The binder, a nanobody, covers a patch on a ketosteroid isomerase-like protein from Actinomycetes where the N-terminal helix lies against the strands of a β-sheet. The helix presents alanines and glutamates, and hydrophobic side chains line the seam between helix and sheet.

Target sequence: MKDARTAAEVFASHGEALGAEDLDALTANFADDAVIITPAGVKRGKEGARENFVQLFTDLPQAQWDMKTTELAGDIVFLEWEATSSKNNATHGVDTFVIRDGLIQAQTVRYALTPNA

Starting nanobody: QVQLVESGGGMVQPGGSLRLSCAASGFTFGGYLMSWVRRAPGKGPEWVSTIVVAFNLIDYADSVKGRFTISRDNAKNTLYLQMNSLKPEDTALYYCAKIDVYGGKRKIYWGQGTQVTVSS

Predicted complex (target, then binder):
């Protein structure tokens, strides 16, 4: 059996890498031609993912993540979240992931930052 | 150390119900998956259900959707599989598994299994 990881397996790996702030593990989960959409625009592939996570960890260093709503439907994961950190807090975090062939093919993400006073 | 101990198997007539338990120890916060996998006589392993514990993301094999329900009790660190409307083809040794997928590598910790027999 050829071992494409399931959507659940990829997302579990994503969550672990996110908590560890492991940029290499995070980007390894993205397809080379992945599409990543934020309010700032579109980025692509492992390099685009890396850029977004570098920015995320700059804004939310060593964040404590609070995963609110999660849903898996076929190859689509919906995630609603909040986060706290020493620099900023994030609210209204929302992601959608499309996961096929053992990799993240697409991600949308947005959240609102508030400086931690 | 991860340790997994299944229980709750037994013999039941078609249409009956059983609830399997998997007592887990060594569980830590992270991206661990918990799954139920079954092995029918003379057959290879068949995936039944998965939960991504950190996110409570749940999926089922088509053959069991609507009949089986995976759940967990965080206070007891225990995974459950509620099996309803059981059929003879559900007869199998049921395993609880913990799957580490860190860095794209899989490491699987297995329990010993609990036997479910559905027979008239």
């Amino acid at each position: 059996m050829k071992d494409a990881r399931t959507a659940a397996e990829v997302f579990a790996s994503h969550g672990e890498a996110l908590g560890a702030e492991d940029l290499d593990a995070l980007t390894a989960n993205f397809a080379d031609d992945a599409v990543i959409i934020t309010p700032a625009g579109v980025k692509r592939g492992k390099e685009g993912a890396r850029e977004n996570f570098v920015q995320l960890f700059t804004d939310l260093p060593q964040a404590q993540w609070d995963m609110k709503t999660t849903e898996l439907a076929g190859d689509i994961v919906f995630l609603e979240w909040e986060a706290t950190s020493s620099k900023n807090n994030a609210t209204h975090g929302v992601d959608t992931f499309v996961i096929r062939d053992g990799l993240i093919q697409a991600q949308t993400v947005r959240y609102a930052l508030t400086p931690n006073a | 150390q991860v340790q997994l101990v299944e229980s709750g198997g037994g013999m039941v007539q078609p249409g009956g119900s059983l609830r399997l338990s998997c007592a887990a120890s060594g569980f830590t916060f992270g991206g661990y998956l918990m799954s139920w996998v079954r092995r029918a006589p003379g057959k290879g392993p068949e995936w039944v259900s998965t939960i991504v514990v950190a996110f409570n993301l749940i999926d089922y094999a088509d053959s069991v959707k609507g009949r089986f329900t995976i759940s967990r009790d965080n206070a007891k660190n225990t995974l459950y599989l509620q099996m309803n409307s059981l059929k003879p083809e559900d007869t199998a040794l049921y395993y609880c598994a913990k799957i580490d997928v860190y860095g794209g590598k899989r490491k699987i910790y297995w329990g010993q299994g609990t036997q479910v027999t559905v027979s008239s």

Residues are numbered sequentially along each chain, with no antibody numbering scheme. In the starting complex, the binder's L33 in CDR1 and V52 in CDR2 cover target A8 and A12, while F55 and L57, also in CDR2, reach across target F11 to the strands. CDR3 meets the more polar residues in and around the helix through V101, Y102 and R106. All structures and binding effects here are computed, not measured. Each variant is built on the best design so far, the baseline, and compared with it.

## G31M in CDR1

In the G31M variant, predicted recognition of the target is essentially intact. The glycine only grazes target E16, and the methionine finds no lasting partner, so the added hydrophobic side chain appears to contribute nothing. The starting design remains the baseline.

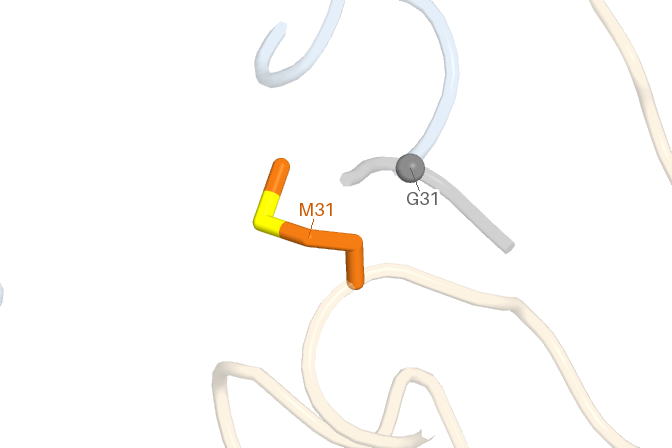
G31M, with the old binder laid onto the new pose, the old residue gray and the new one orange; target residues, blue in the close-ups, are too distant to be drawn here. Only one of the repeated predictions is pictured each time, with dashes for its possible hydrogen bonds; the text counts only contacts that most of the models share.

## G104D in CDR3

After G104D, the binder is expected to show a large gain in affinity over the baseline. Neither glycine nor aspartate holds a steady contact with the target, and the changes appear elsewhere in the loop. Binder R106 now lies against target E9, with which it already forms a salt bridge, while binder Y102 gives up its contact with target E16 and its hydrogen bond to target D22.

The effect may be indirect, through the way CDR3 settles, but these contacts do not account for its size. G104D is carried forward.

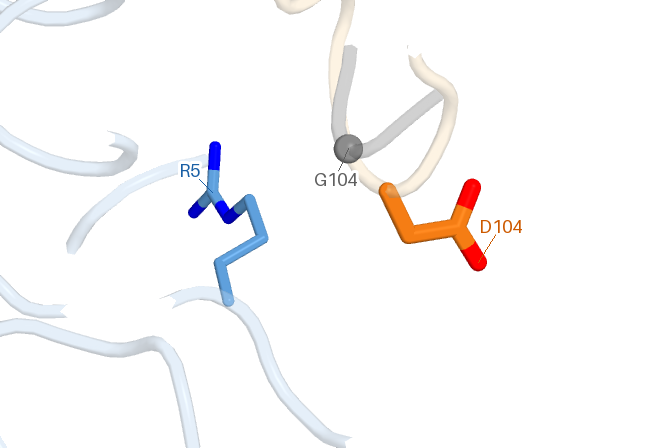
G104D and target R5, with the old binder laid onto the new pose.

## R106S in CDR3

R106S probably impairs binding. The arginine rests against target E9 and pairs with its carboxylate, whereas serine, short and uncharged, keeps no hold on the target. Losing a complementary charge beside an acidic residue is the likely cost, and R106 stays.

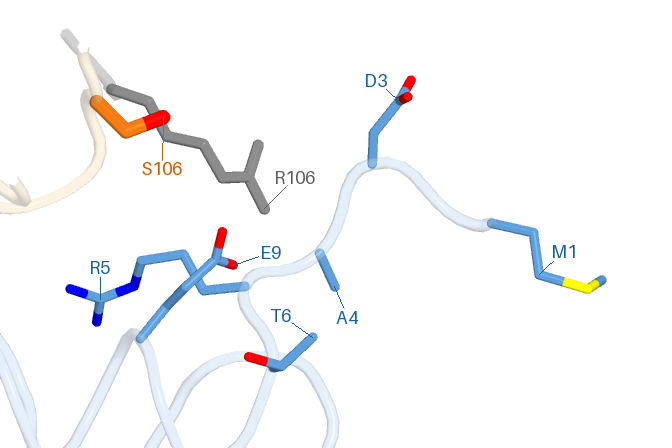
R106S near target M1, D3, A4, R5, T6 and E9.

## L33V in CDR1

In silico, L33V should lower affinity for the target. Leucine spans target A8, E9 and A12, a full turn of helix, but valine reaches only E9. Binder I99 picks up a contact with E9, while in CDR2, F55 loses target L79 and N56 loses its backbone hydrogen bond to target T70.

Alanines project very little, so the binder presumably has to supply the reach, and valine is a carbon short. The baseline keeps L33.

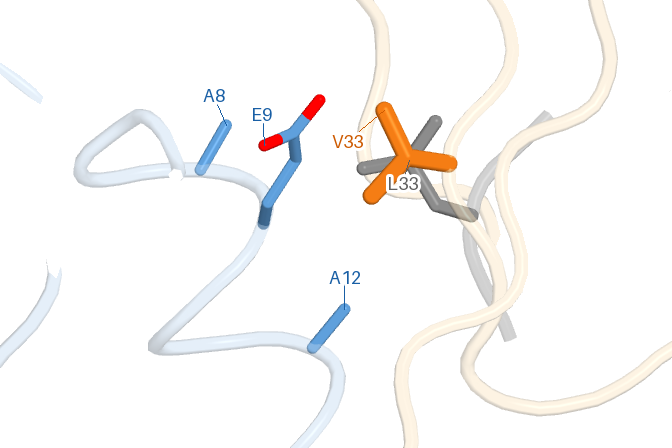
L33V opposite target A8, E9 and A12.

## D59R in CDR2

The binder carrying D59R is predicted to underperform the baseline. Aspartate only brushes target L72, and the longer arginine makes fuller contact with it, so the contacts alone do not explain the loss. The charge reversal may be unfavorable here, and in any case more contact need not mean a better interface. D59 is retained.

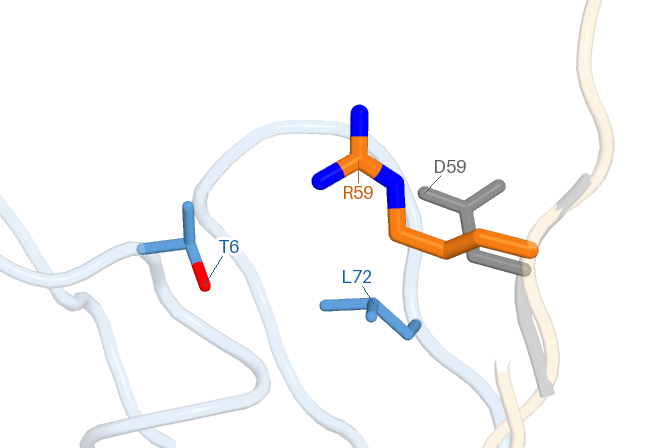
D59R with target T6 and L72.

## V101K in CDR3

In the V101K variant, modelled recognition of the target is far poorer. Valine sits against target E9, so a lysine might seem well placed for a salt bridge, yet the binder can no longer be positioned with confidence. The site may need a compact nonpolar group, and target R5 is near enough that a positive charge could be unwelcome. The baseline is unchanged.

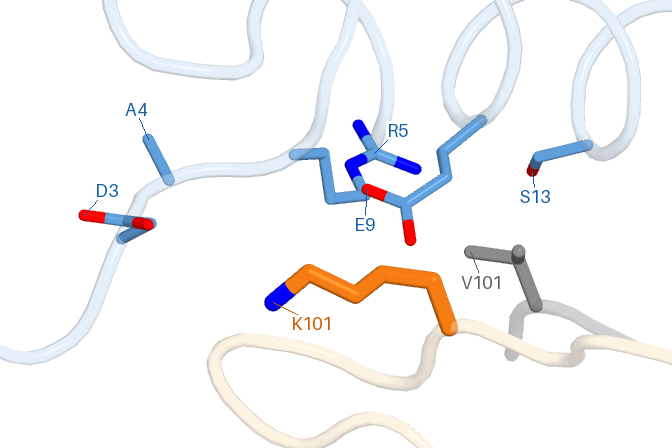
V101K among target D3, A4, R5, E9 and S13.

## V52T in CDR2

After V52T, the binder should show a large loss in computed affinity. Valine covers the methyl groups of target A8 and A12, and with threonine no reliable complex emerges. The two residues have nearly the same shape, which points to polarity as the cause: a hydroxyl buried against alanine side chains would give up water and get no hydrogen bond from them in return. V52 stays.

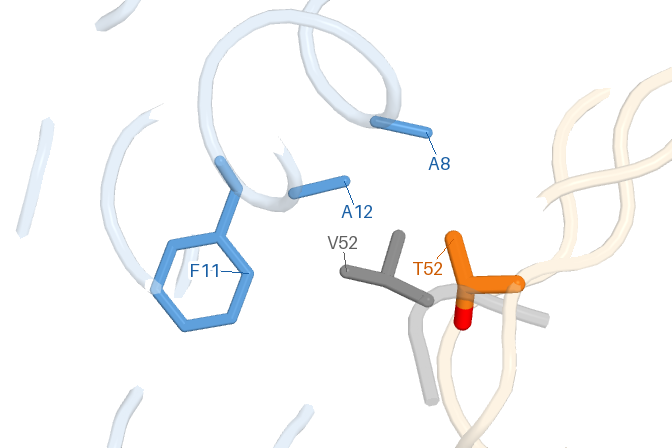
V52T facing target A8, F11 and A12.

## L33F in CDR1

L33F is predicted to impair binding severely. Leucine fits across target A8, E9 and A12, whereas the phenylalanine variant has no well-defined placement. A rigid ring may be too bulky this close to the helix. Since valine also does worse, the position seems to select for size and shape as well as hydrophobicity, and leucine is kept.

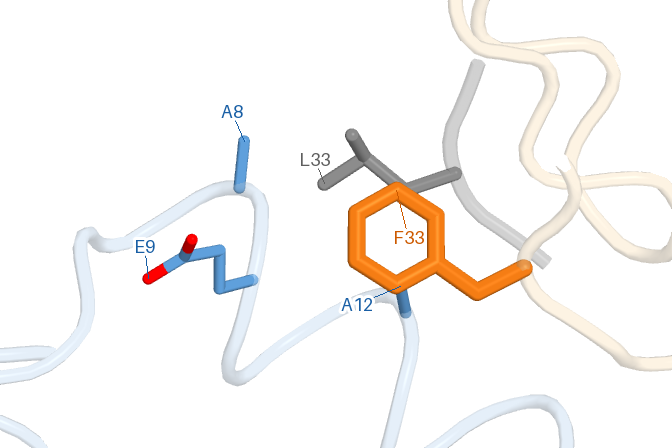
L33F beside target A8, E9 and A12.

## L57F in CDR2

In silico, L57F should sharply lower affinity. Leucine nestles between target F11 on the helix and T70, E71, L72 and V77 on the strands. With phenylalanine the binding mode becomes uncertain, so there are no new contacts to trust. The side chain is still hydrophobic, which suggests that the flat, larger ring fits this recess poorly. The mutation is dropped.

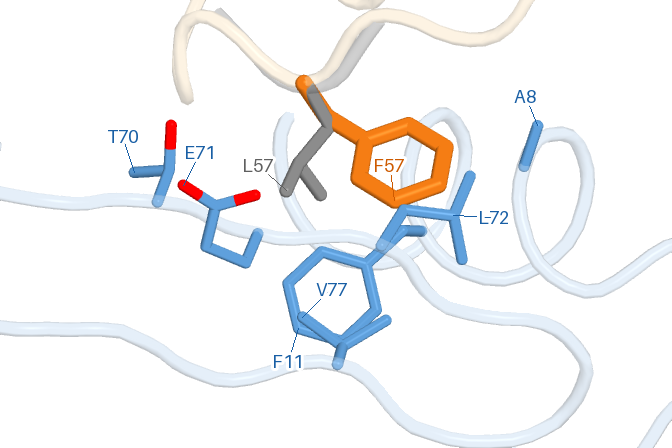
L57F laid onto the earlier design's pose, with target A8, F11, T70, E71, L72 and V77.

## L57R in CDR2

Carrying L57R, the binder falls far below the baseline in predicted binding. Leucine's seat among target F11, L72 and V77 again gives way to a complex that cannot be modelled confidently. Arginine would bring both extra length and a charge into a largely nonpolar recess, probably at a heavy cost in desolvation. L57 remains.

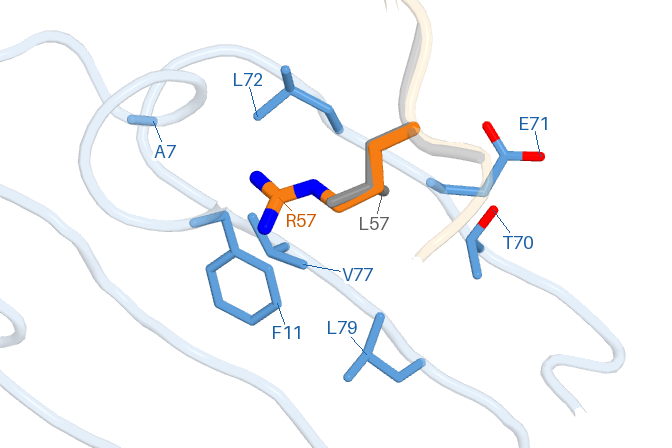
L57R laid onto the earlier design's pose, with target A7, F11, T70, E71, L72, V77 and L79.

## F55Q in CDR2

In the F55Q variant, recognition of the target is expected to be much poorer. The phenylalanine bridges target F11, H14 and G15 on the helix and M67 and L79 on the sheet, and makes a backbone hydrogen bond to T70. Target G15, having no side chain, leaves room for a ring to lie close.

Glutamine yields no dependable pose. It could in principle make the same backbone bond, so the missing aromatic surface is the likelier cause. The baseline keeps F55.

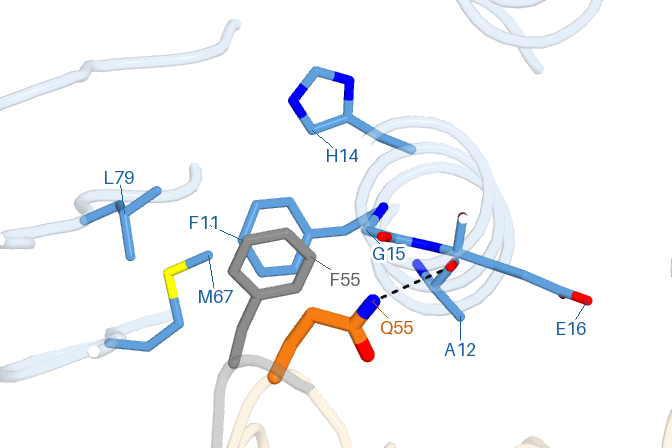
F55Q surrounded by target F11, A12, H14, G15, E16, M67 and L79.

## Y32S in CDR1

After Y32S, the binder is predicted to gain affinity over the baseline. The tyrosine has only a glancing contact with target A12, and serine has none that persists, so no new interaction explains the gain. Removing a bulky neighbor might let binder L33 and its loop settle more easily, though that is conjecture. Y32S joins G104D in the baseline.

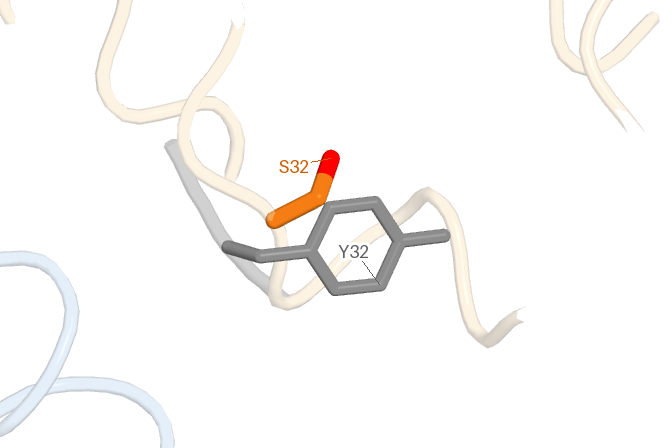
Y32S, with no target residue near enough to be drawn.

## V52Y in CDR2

V52Y is expected to impair binding greatly. Where valine covers target A8 and A12, tyrosine meets F11 and A12, and the whole binder shifts. Its framework residues V37 and W47 come against target M1, with W47 also reaching K2. Meanwhile binder F55 loses target G15 and L79, and binder N56 loses its backbone hydrogen bond to T70.

The large ring seems to lever CDR2 out of place, and the new contacts at the target's N-terminus do not compensate. Valine is retained.

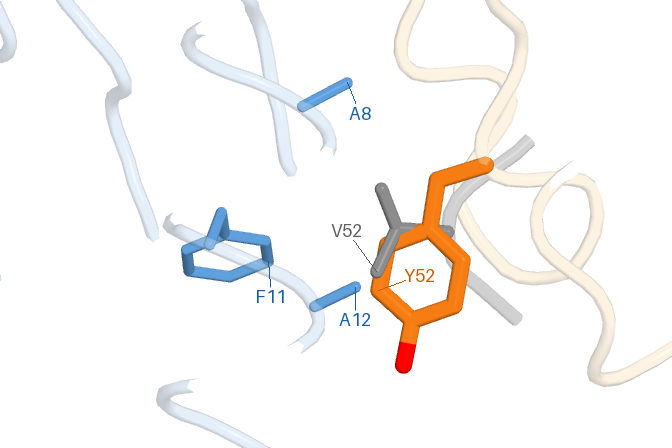
V52Y with target A8, F11 and A12.

## D104G in CDR3

In silico, D104G should leave affinity about where it is. The aspartate only skims target M1, and glycine has no stable contact.

This reverses a mutation that earlier brought a large predicted gain, and the only other difference in sequence is Y32S. The value of D104 may therefore depend on its background, although the contacts do not show how. With no advantage to reverting, the baseline keeps D104.

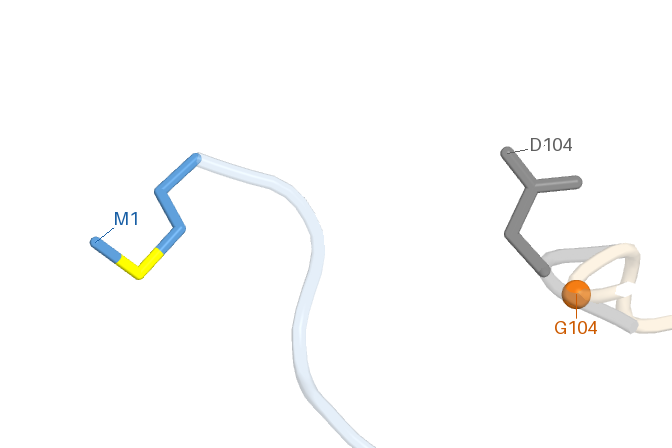
D104G near target M1.

## V52I in CDR2

The binder carrying V52I underperforms the baseline in modelled binding. Isoleucine keeps valine's contacts with target A8 and A12 and adds F11, yet the extra carbon may crowd a space that is already filled. The loss is milder than with threonine or tyrosine, as would suit a site that prefers a small nonpolar side chain. V52 stays.

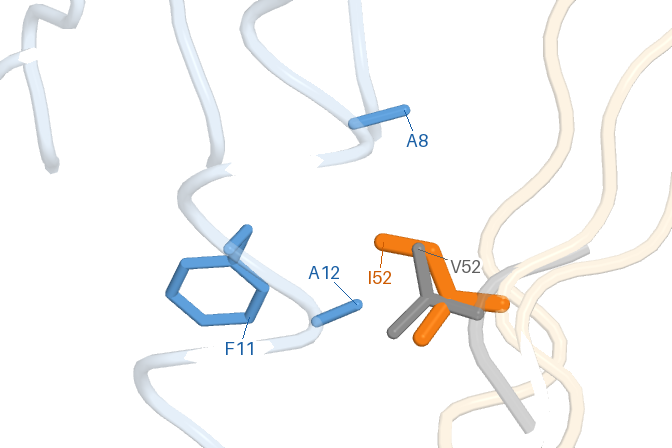
V52I against target A8, F11 and A12.

## V101N in CDR3

In the V101N variant, predicted recognition is far poorer. In the current baseline, valine lies against target R5 and E9. Asparagine trades this for a hydrogen bond to the backbone of E9, the binder moves, and its L33 loses target A8.

Taken with the lysine variant, this suggests that position 101 serves as a compact hydrophobic contact, perhaps against the aliphatic stems of those charged residues. The mutation is not kept.

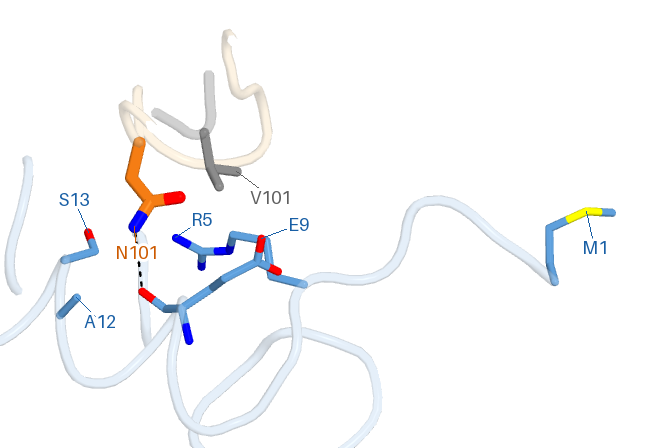
V101N with target M1, R5, E9, A12 and S13.

## L57K in CDR2

After L57K, the binder is expected to lose a great deal of affinity. It adopts a different pose, in which lysine retains only target L72 and leucine's contacts with F11, T70, E71 and V77 are gone. As with arginine, a long charged side chain appears ill suited to the seam between helix and sheet. The baseline stands.

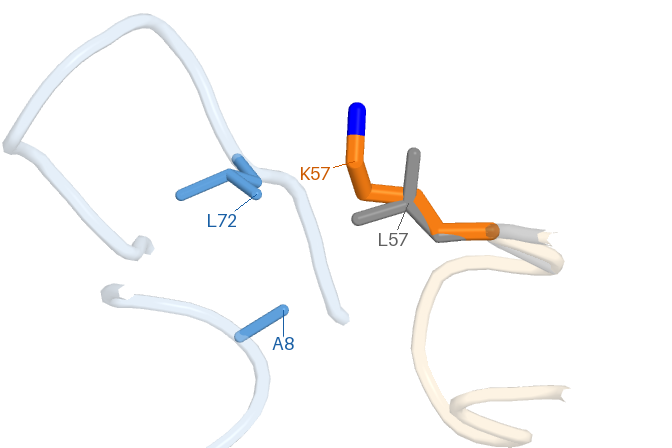
L57K with target A8 and L72, the old binder laid onto the new pose.

## I108A in CDR3

I108A probably weakens binding, according to the prediction. Neither isoleucine nor alanine engages the target consistently, so the interface offers no direct explanation. The isoleucine may help support the conformation of CDR3 from within the binder, and it is retained.

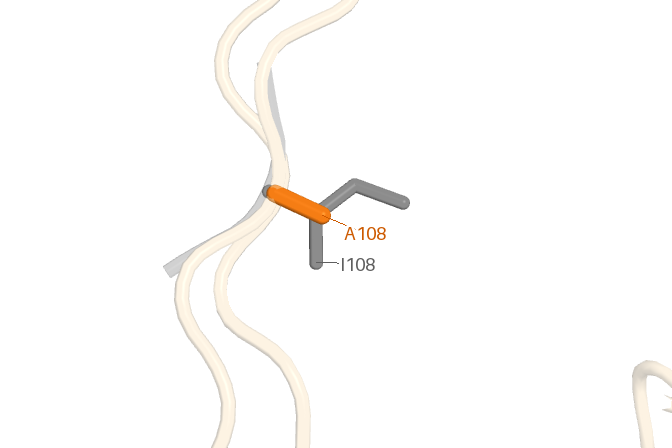
I108A, with no target residue close enough to appear.

## D104S in CDR3

In silico, D104S should lower affinity. Aspartate's faint contact with target M1 disappears, and serine makes nothing in its place. Glycine also lacks that contact and the negative charge, yet matches the baseline in this same background, so neither loss is a sufficient explanation. A conformational preference of the loop is possible. D104 stays.

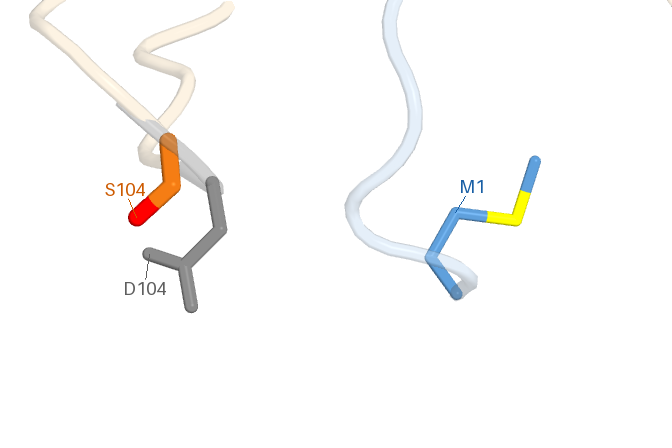
D104S near target M1.

## The resulting design

The best design overall is Y32S/G104D, which is predicted to bind far better than the starting nanobody and has a confidently modelled interface.

Final sequence: QVQLVESGGGMVQPGGSLRLSCAASGFTFGGSLMSWVRRAPGKGPEWVSTIVVAFNLIDYADSVKGRFTISRDNAKNTLYLQMNSLKPEDTALYYCAKIDVYGDKRKIYWGQGTQVTVSS

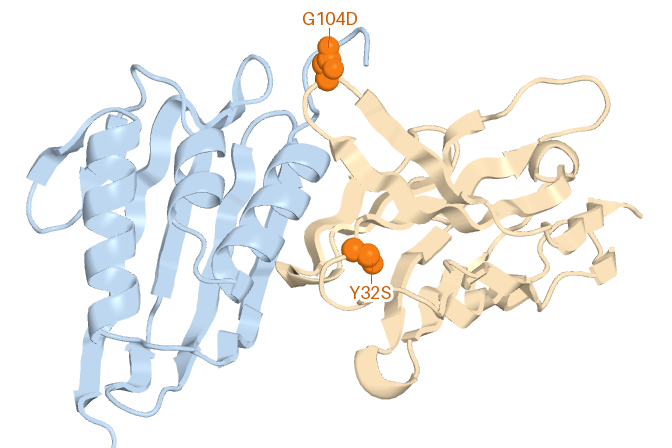
The whole final complex, with the target pale blue, the binder pale orange and the side chains changed by Y32S/G104D as orange spheres.

## What this target wants

The predictions favor a closely fitted hydrophobic core, carried mainly by CDR2. On the binder, that means an aromatic ring at 55 to bridge helix and sheet, and leucine at 57 in the recess by target F11, L72 and V77, with backbone hydrogen bonds from F55 and N56 to target T70. Over target A8 and A12, they favor valine at 52 and leucine at 33. In CDR3, they prefer a compact nonpolar residue at 101 and an arginine at 106 to pair with target E9.

They disfavor polar or charged replacements at 52, 55, 57 and 101, aromatic rings at 33, 52 and 57, and even a carbon less at 33 or a carbon more at 52. Arginine at 59 and alanine at 108 also fare worse, for less evident reasons. Both predicted gains come from the margins of the interface, with serine at 32 and aspartate at 104, though glycine does about as well at 104 once S32 is present. On this surface, the predictions favor preserving the core side chains and varying the loop residues around them.